Designing a nanobody against a PadR transcription regulator

A surface that mixes hydrophobic side chains, exposed backbone and charges of both signs poses a chemical problem: a binder has to cover the greasy parts without leaving buried polar groups unpaired. Here that surface spans helices, strands and a loop of a PadR N-terminal domain-containing transcription regulator from the Parcubacteria group.

Target sequence: MNNDHTPLTPAVFHILLALSSEERHGYDIMKQVAKDSNNSVTMGPGTLYGSIKRMIDSGLITEVGTKLGENNKERIYYRLTAKGRKQLGAEINRYSAVVKMVKKSAPQFS

Starting nanobody: DVQLQESGGGLVQAGGSLRLSCAASGSILSFPIVGWWRQAPGKEREFVARIWNRDDIDLADSVKGRFTISIDSAENTLALQMNRLKPEDTAVYYCFALNWDEYWGQGTQVTVSS

In silico complex, binder last:
């Protein structure tokens, strides 16, 4: 159960990030999440689609319908909602504040 | 590769019922999403019903209360029970299964006469 005051899980954060640049189908989301996280976040299809379902229910992402993807296969695409973009931005700001604090207070870790 | 085959379509009068079935060559329970989409003449394919991770069911608003989706794990089939059919339900109905690849059946025609 997510709310605006709770930090995002790594899976939710990386799915939002993967969708921040373009609409993607599920397999493409999985690849982008692995790439963006340097393979520290990897998901099988059940885990990915379970996360997607919960994120749709929370209003963070929405289904765009079927589009032709790579190799002209019909695929279901997803995109961020306005709420999803807002929560992604808030999480990025939270991390930015931590990085600024480290550079100022504990530079041996930066 | 997984093959999906629909059956149970046909011609029915408004108010009637039909039961669609989809047989899968691989295990239906192995797919995180299974479901049904439909396409009426001159329209884009539209979502009807699906099951997420074997237990979480979505229905399009236009079919809520009239359609029921289920998996028969013993028969390895996906079913769509369609009750109180309306002429606007006329379409080709496609079985759909999704993991990293998307698998679609060939479709079965449902025609609802007024």
């Amino acid at each position: 159960m997510n709310n605006d005051h709770t930090p995002l899980t790594p899976a939710v954060f990386h799915i939002l990030l993967a969708l921040s640049s373009e609409e993607r189908h599920g397999y493409d989301i999985m690849k982008q999440v692995a790439k963006d996280s340097n393979n520290s976040v990897t998901m099988g299809p059940g885990t990915l689609y379970g996360s997607i379902k919960r994120m749709i229910d929370s209003g963070l992402i929405t289904e765009v319908g079927t589009k032709l993807g790579e190799n002209n296969k019909e695929r279901i695409y997803y995109r961020l909602t306005a709420k999803g973009r807002k929560q992604l931005g808030a999480e990025i700001n939270r991390y930015s504040a931590v990085v600024k604090m480290v550079k100022k207070s504990a530079p041996q870790f930066s | 590769d997984v093959q999906l085959q629909e059956s149970g379509g046909g011609l029915v009068q408004a108010g009637g019922s039909l039961r669609l079935s989809c047989a899968a060559s691989g295990s239906i329970l192995s797919f995180p999403i299974v479901g049904w989409w439909r396409q009426a003449p001159g329209k884009e394919r539209e979502f009807v019903a699906r099951i997420w991770n074997r237990d979480d069911i979505d229905l399009a608003d236009s079919v809520k209360g009239r359609f029921t989706i289920s998996i028969d794990s013993a028969e390895n089939t996906l079913a769509l029970q369609m009750n109180r059919l309306k002429p606007e339900d006329t379409a080709v109905y496609y079985c759909f299964a999704l993991n990293w690849d998307e698998y679609w059946g060939q479709g079965t025609q449902v025609t609802v006469s007024s």

All structures and binding outcomes here are model predictions, and experiments might show something different. Residues are numbered sequentially along each chain, not by an antibody scheme. Every edit is made to the nanobody, building on the current lead, which at first is the starting sequence.

1. Pro32Ala changes a CDR1 proline that rests against target Pro45, Gly46 and Tyr49. The design is more likely to bind, by the model, and becomes the current lead. Alanine keeps the Pro45 and Tyr49 contacts, while binder Asn53 now lies against Gly46. Removing the proline ring may let the loops settle more comfortably on this helix.

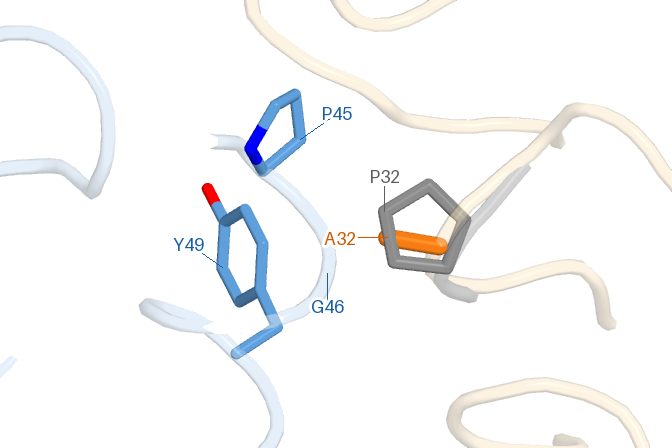
Pro32Ala is shown with the old side chain in gray, the new one in orange, and target Pro45, Gly46 and Tyr49 in blue. These views use one predicted model apiece and draw its polar contacts as dashes; the text goes by what most predictions agree on, which may be fewer bonds.

2. Ile33Leu, Trp52Met and Asn53Leu come together. Ile33 touches target Tyr49, Trp52 covers Tyr49, Ile52, Lys53 and Ile56, and Asn53 hydrogen-bonds to the Gly46 backbone. The result is a large predicted loss, and the lead stays. No reliable binding pose emerges, so the cause is uncertain, though giving up both an aromatic surface and a hydrogen-bonding side chain could explain it.

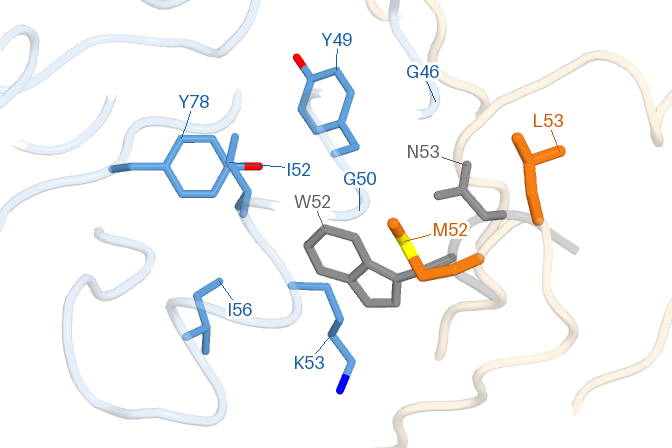
Trp52Met and Asn53Leu appear with target Gly46, Tyr49, Ile52, Lys53 and Ile56.

3. Leu98Ile and Glu102Leu alter CDR3, where Leu98 touches target Tyr49, and Glu102 lies against Arg75 and hydrogen-bonds to the Ile76 backbone. A predicted gain carries both edits forward. Ile98 reaches Ile76 as well as Tyr49, Leu102 meets target Glu74, and binder Trp104 gains a hydrogen bond to Glu74. Removing a negative charge near that glutamate may help, but the edits' effects cannot be separated.

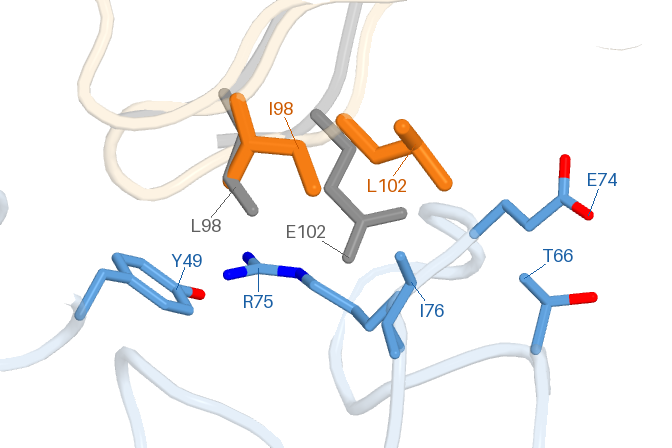
Leu98Ile and Glu102Leu are drawn with target Tyr49, Glu74, Arg75 and Ile76.

4. Asp101Tyr replaces a CDR3 aspartate that forms salt bridges with target Lys73 and Arg75. By the model, this design is less likely to bind, so it is set aside. Tyrosine touches both residues but has no charge to pair with theirs, and packing alone seems a poor substitute.

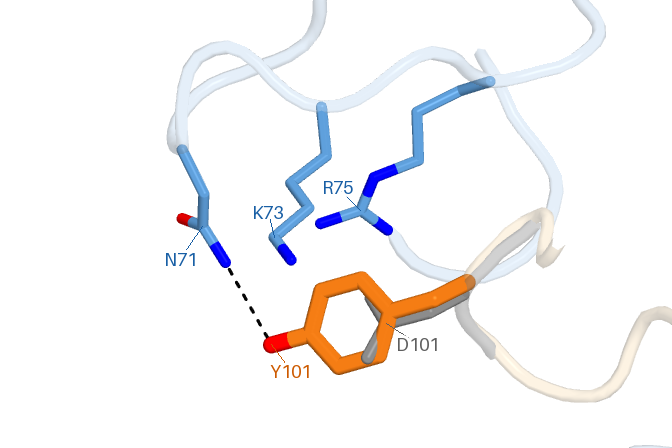
Asp101Tyr is shown beside target Asn71, Lys73 and Arg75.

5. Ile98Tyr accompanies Trp100Met in CDR3. Ile98 contacts target Tyr49 and Ile76, while Trp100 nestles among Gly26, Tyr27, Met30, Gly44, Pro45 and Leu48. The predicted loss is large, and neither edit is kept. Tyr98 adds hydrogen bonds to Tyr49 and the Ile76 backbone, but Met100 retains only the Tyr27 contact and its backbone hydrogen bond to target Arg75. The lost tryptophan packing probably outweighs the new bonds.

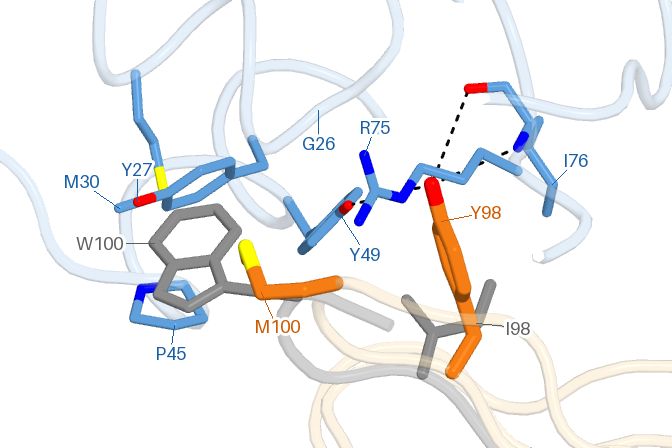
Ile98Tyr and Trp100Met appear with target Tyr27, Met30, Pro45, Tyr49 and Ile76.

6. Asn53Asp, Asp56Tyr and Leu102Met change residues that contact target Gly46, Lys53 and Glu74, respectively. The model finds the design far less likely to bind, and the lead holds. Tyr56 still touches Lys53 and Met102 spreads over Thr66, Glu74 and Ile76, but Asp53 makes no lasting contact. Aspartate cannot donate the hydrogen bond that asparagine can, which may contribute.

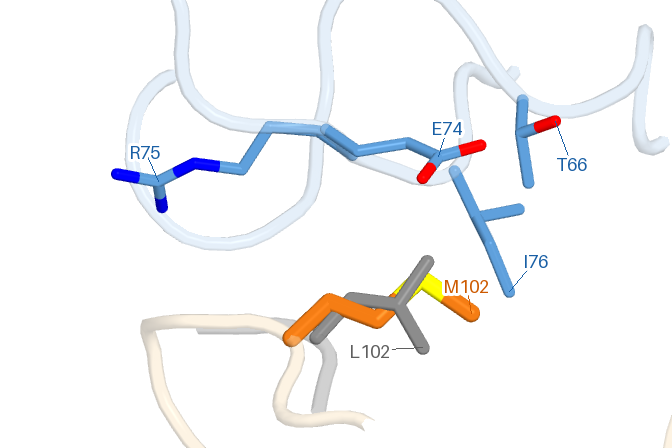
Leu102Met is drawn with target Thr66, Glu74, Arg75 and Ile76.

7. Ile33Ser, Arg50Gly and Trp100Tyr span all three CDRs. Ile33 touches target Tyr49, Arg50 pairs with Glu63, and Trp100 fills the site around Tyr27 and Met30. A large predicted loss follows, and the edits are dropped. The model cannot place this nanobody with confidence. Shrinking three interface side chains, one of them charged, plausibly removes too much support.

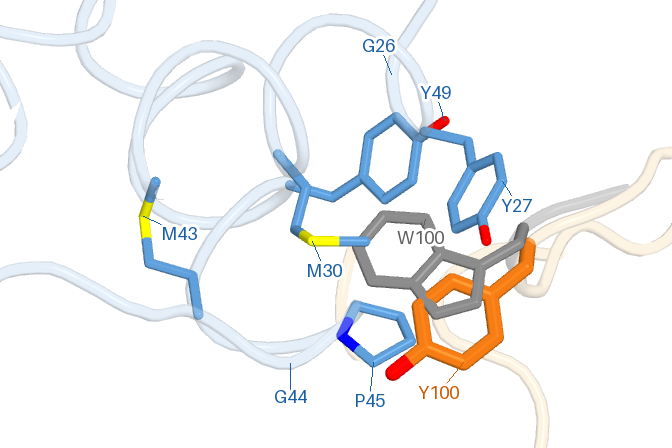
Trp100Tyr is laid onto the earlier design's pose, near target Tyr27, Met30 and Pro45.

8. Arg54Ala, Phe96Leu and Ile98Leu are combined. In the current lead, Arg54 in CDR2 and Phe96 in CDR3 have no persistent target contact, while Ile98 touches target Tyr49 and Ile76. This is a predicted gain, and the design takes the lead. Ala54 and Leu96 remain unengaged, the restored Leu98 touches only Tyr49, and binder Leu102 extends onto Arg75 and Ile76. CDR3 may sit better on the strand, though the contacts do not show which edit is responsible.

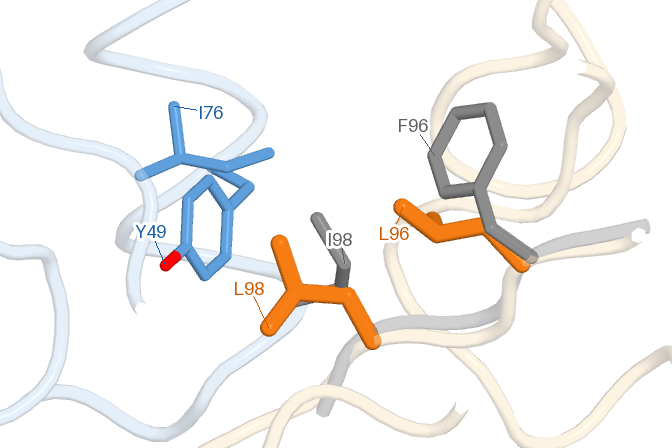
Phe96Leu and Ile98Leu are shown with target Tyr49 and Ile76.

9. Arg50Leu, Asn53Ser and Asn99His act on a salt bridge to target Glu63, a hydrogen bond to Gly46 and a contact with Pro45, respectively. The design is far less likely to bind, by the model, and goes no further. Its pose is too uncertain to interpret, but leucine cannot form the salt bridge, and serine may be too short to replace asparagine.

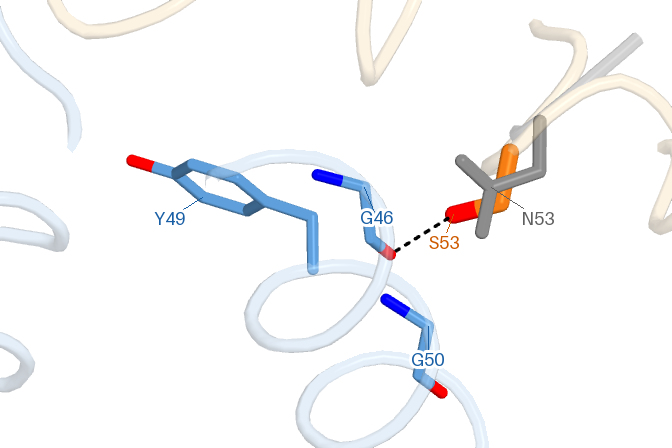
Asn53Ser appears beside target Gly46, Tyr49 and Gly50.

10. Asp101Glu lengthens the acidic side chain that now pairs with target Arg75. Predicted binding is essentially unchanged, so the lead keeps aspartate. Glutamate bridges to both Lys73 and Arg75 without a clear benefit. Taken with Asp101Tyr, this suggests that negative charge matters more here than exact reach.

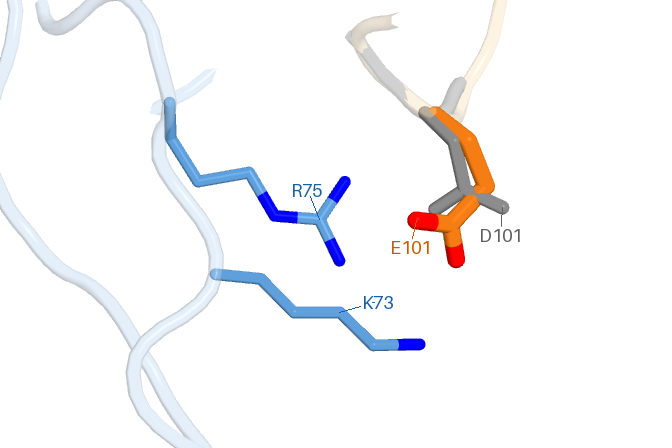
Asp101Glu is drawn with target Lys73 and Arg75.

11. Ala32Leu and Asp58Glu enlarge two residues: Ala32 sits against target Pro45 and Tyr49, and Asp58 in CDR2 pairs with Lys53. The outcome is a predicted loss, leaving the lead as it is. Leu32 keeps the same partners, but Glu58 only grazes Lys53. Binder Arg45 also loses its salt bridge to Glu74, and binder Asn99 leaves Pro45, so the added bulk may shift the whole fit.

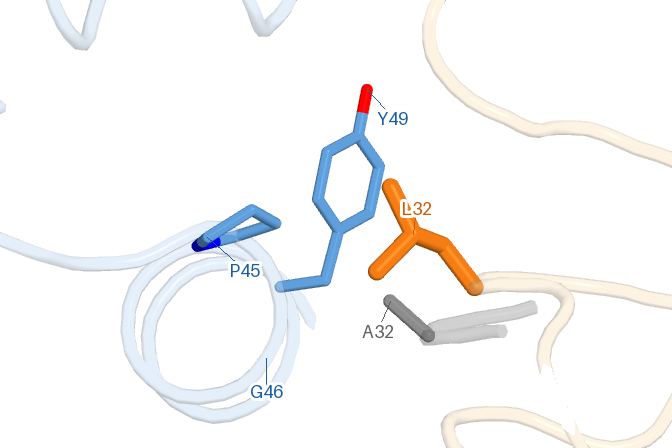
Ala32Leu is shown against target Pro45, Gly46 and Tyr49.

12. Trp52Glu replaces the CDR2 ring that lies across target Tyr49, Ile52, Lys53 and Ile56. On its own it brings a large predicted loss and is discarded. Glu52 touches only Lys53, and binder Asp58 loses its salt bridge to that lysine. This helix face appears to need broad hydrophobic cover, which an acid cannot supply even with a positive charge nearby.

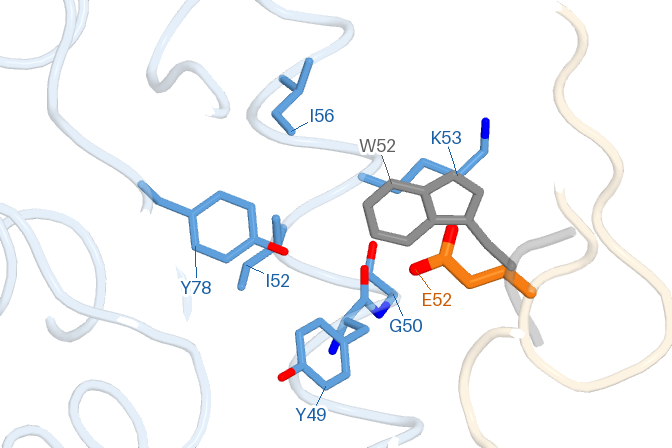
Trp52Glu appears with target Tyr49, Ile52, Lys53 and Ile56.

13. Leu102Met, this time alone, changes the residue lying on target Glu74, Arg75 and Ile76. The design is about as likely to bind, by the model, and leucine stays. Methionine touches the same residues, so either hydrophobic chain seems to serve. That points toward the CDR2 edits as the trouble in design 6, although the lead has changed since then.

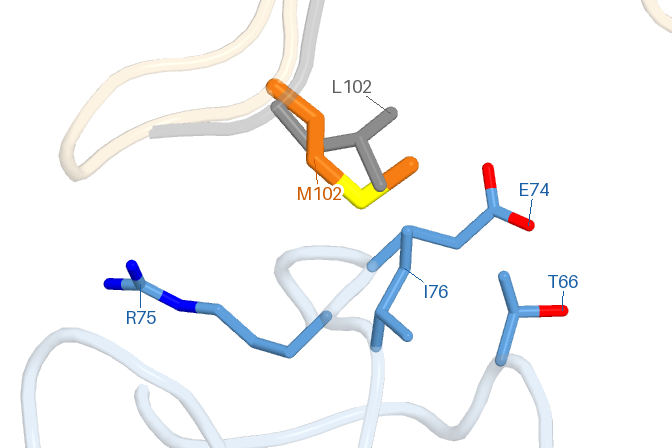
Leu102Met is shown alongside target Thr66, Glu74, Arg75 and Ile76.

14. Ile33Tyr puts an aromatic ring in place of the CDR1 isoleucine that touches target Tyr49. The model rates binding far less likely, and isoleucine is retained. Tyr33 contacts target Ile76 instead of Tyr49. The longer ring probably cannot fit the space that the compact, branched side chain occupies.

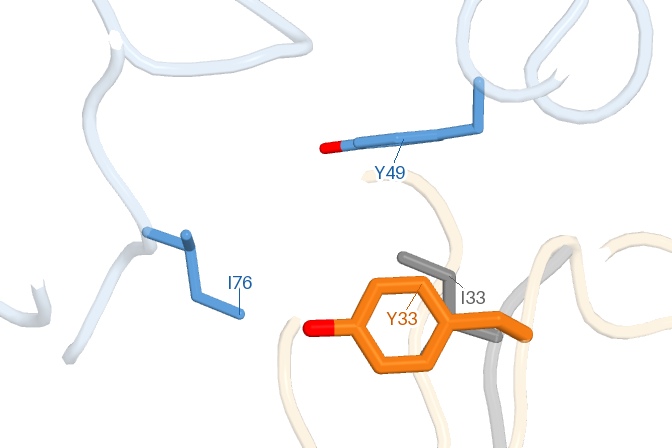
Ile33Tyr is drawn with target Tyr49 and Ile76.

15. Asp56Pro, Asp58Ser and Asn99Asp are made together. Asp56 now only brushes target Lys53, Asp58 forms a salt bridge with it, and Asn99 rests on Pro45. A predicted loss leaves the lead in place. Pro56 and Ser58 hardly reach Lys53, Asp99 stays on Pro45, and binder Asn53 loses its hold on Gly46. The missing salt bridge and hydrogen bond are both plausible causes.

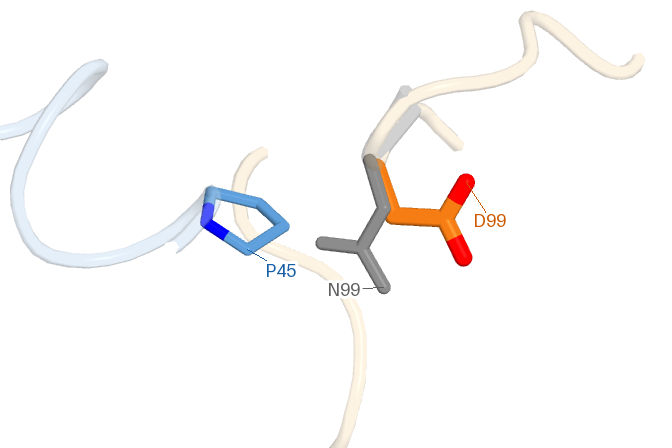
Asn99Asp appears next to target Pro45.

16. Trp52Asn, Asp56Ile and Asn99Asp change the ring spanning target Tyr49, Ile52, Lys53 and Ile56, a glancing contact with Lys53, and a contact with Pro45. The design is much less likely to bind, by the model, and is not adopted. Ile56 lies against Lys53 and Asp99 keeps Pro45, but Asn52 merely skims Lys53. As with Trp52Glu, uncovering the helix is the likely cost.

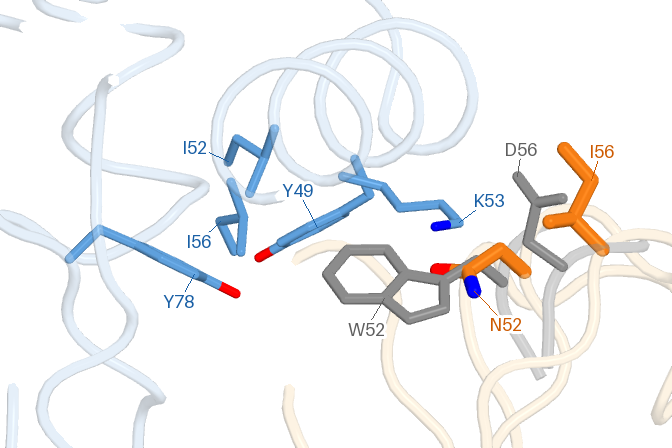
Trp52Asn and Asp56Ile are shown with target Tyr49, Ile52, Lys53 and Ile56.

17. Leu98Phe and Trp100Ile alter the leucine on target Tyr49 and the tryptophan in the site around Tyr27, Met30 and Pro45. They produce a large predicted loss, and the lead stands. Phe98 adds target Ile76, but Ile100 keeps only Tyr27 and the backbone hydrogen bond to Arg75, while binder Asp58 loses its salt bridge. As in design 5, a ring at binder position 98 apparently cannot make up for the tryptophan.

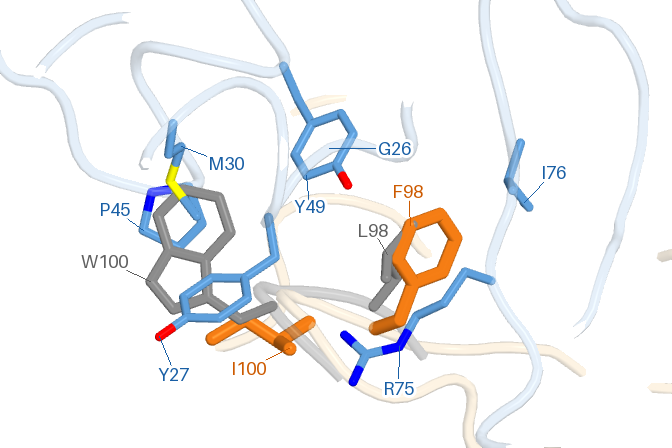
Leu98Phe and Trp100Ile are drawn with target Tyr27, Met30, Pro45, Tyr49 and Ile76.

18. Asn99His changes the CDR3 residue resting on target Pro45. Binding becomes less likely, by the model, so asparagine remains. Histidine still touches Pro45, and binder Trp100 adds a contact with Tyr49. These contacts do not explain the result.

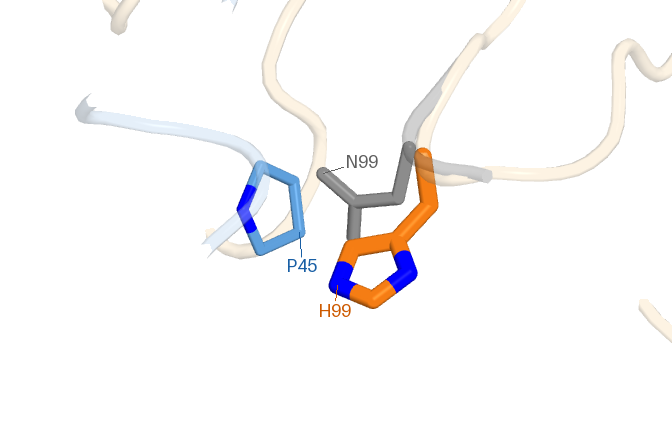
Asn99His is shown beside target Pro45.

19. Ile33Leu, Asn53Ser and Asp58Trp alter the packing against target Tyr49, the hydrogen bond to Gly46 and the salt bridge to Lys53. The predicted loss is large, and the lead is unchanged. Leu33 has no stable contact, Ser53 scarcely meets Gly46, and Trp58 only brushes target Lys53, Ile56 and Asp57. All three holds on the helix loosen, so the cost may be shared.

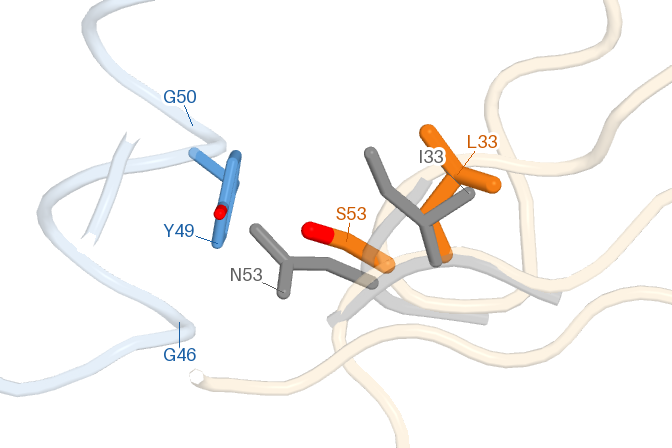
Ile33Leu and Asn53Ser appear with target Gly46, Tyr49 and Gly50.

Design 8 is the best overall, carrying Pro32Ala, Arg54Ala, Phe96Leu and Glu102Leu, with position 98 back at its original leucine. By the model, it is far more likely to bind than the starting nanobody, and its interface is predicted with confidence.

Final sequence: DVQLQESGGGLVQAGGSLRLSCAASGSILSFAIVGWWRQAPGKEREFVARIWNADDIDLADSVKGRFTISIDSAENTLALQMNRLKPEDTAVYYCLALNWDLYWGQGTQVTVSS

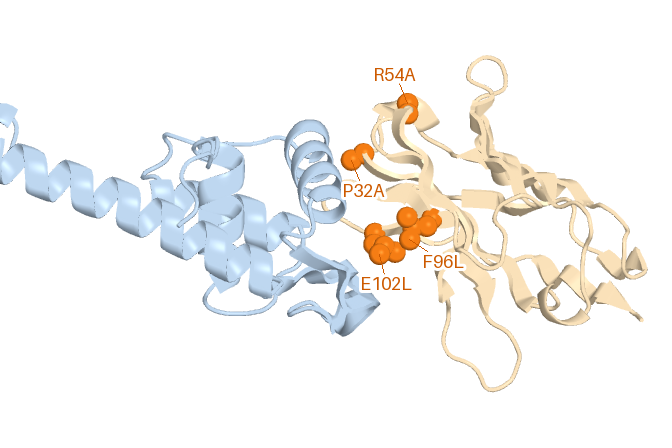
The final complex shows the target in pale blue and the binder in pale orange, with side chains that differ from the start as orange spheres.

Against this target, the predictions favor a binder built around two tryptophans. Trp52 covers target Tyr49, Ile52, Lys53 and Ile56, while Trp100 fills the site lined by Gly26, Tyr27, Met30, Gly44, Pro45 and Leu48. Every design replacing either shows a large predicted loss, although only Trp52 is edited alone. Around target Pro45, Gly46 and Tyr49, the favored binder residues are modest in size: alanine at 32, isoleucine at 33, an aliphatic chain at 98, asparagine at 99 and a hydrogen-bonding asparagine at 53.

The favored design also matches charges, pairing binder Arg45 and Arg50 with target Glu74 and Glu63, and binder Asp58 and Asp101 with target Lys53 and Arg75. Glutamate serves about as well at 101. Along the target strand from Glu74 to Ile76, the predictions accept leucine or methionine at binder position 102, with framework Trp104 hydrogen-bonding nearby. They argue against shrinking the two central tryptophans, putting a ring at 33 or 99, or trading salt bridges for bulk, even when doing so creates new contacts.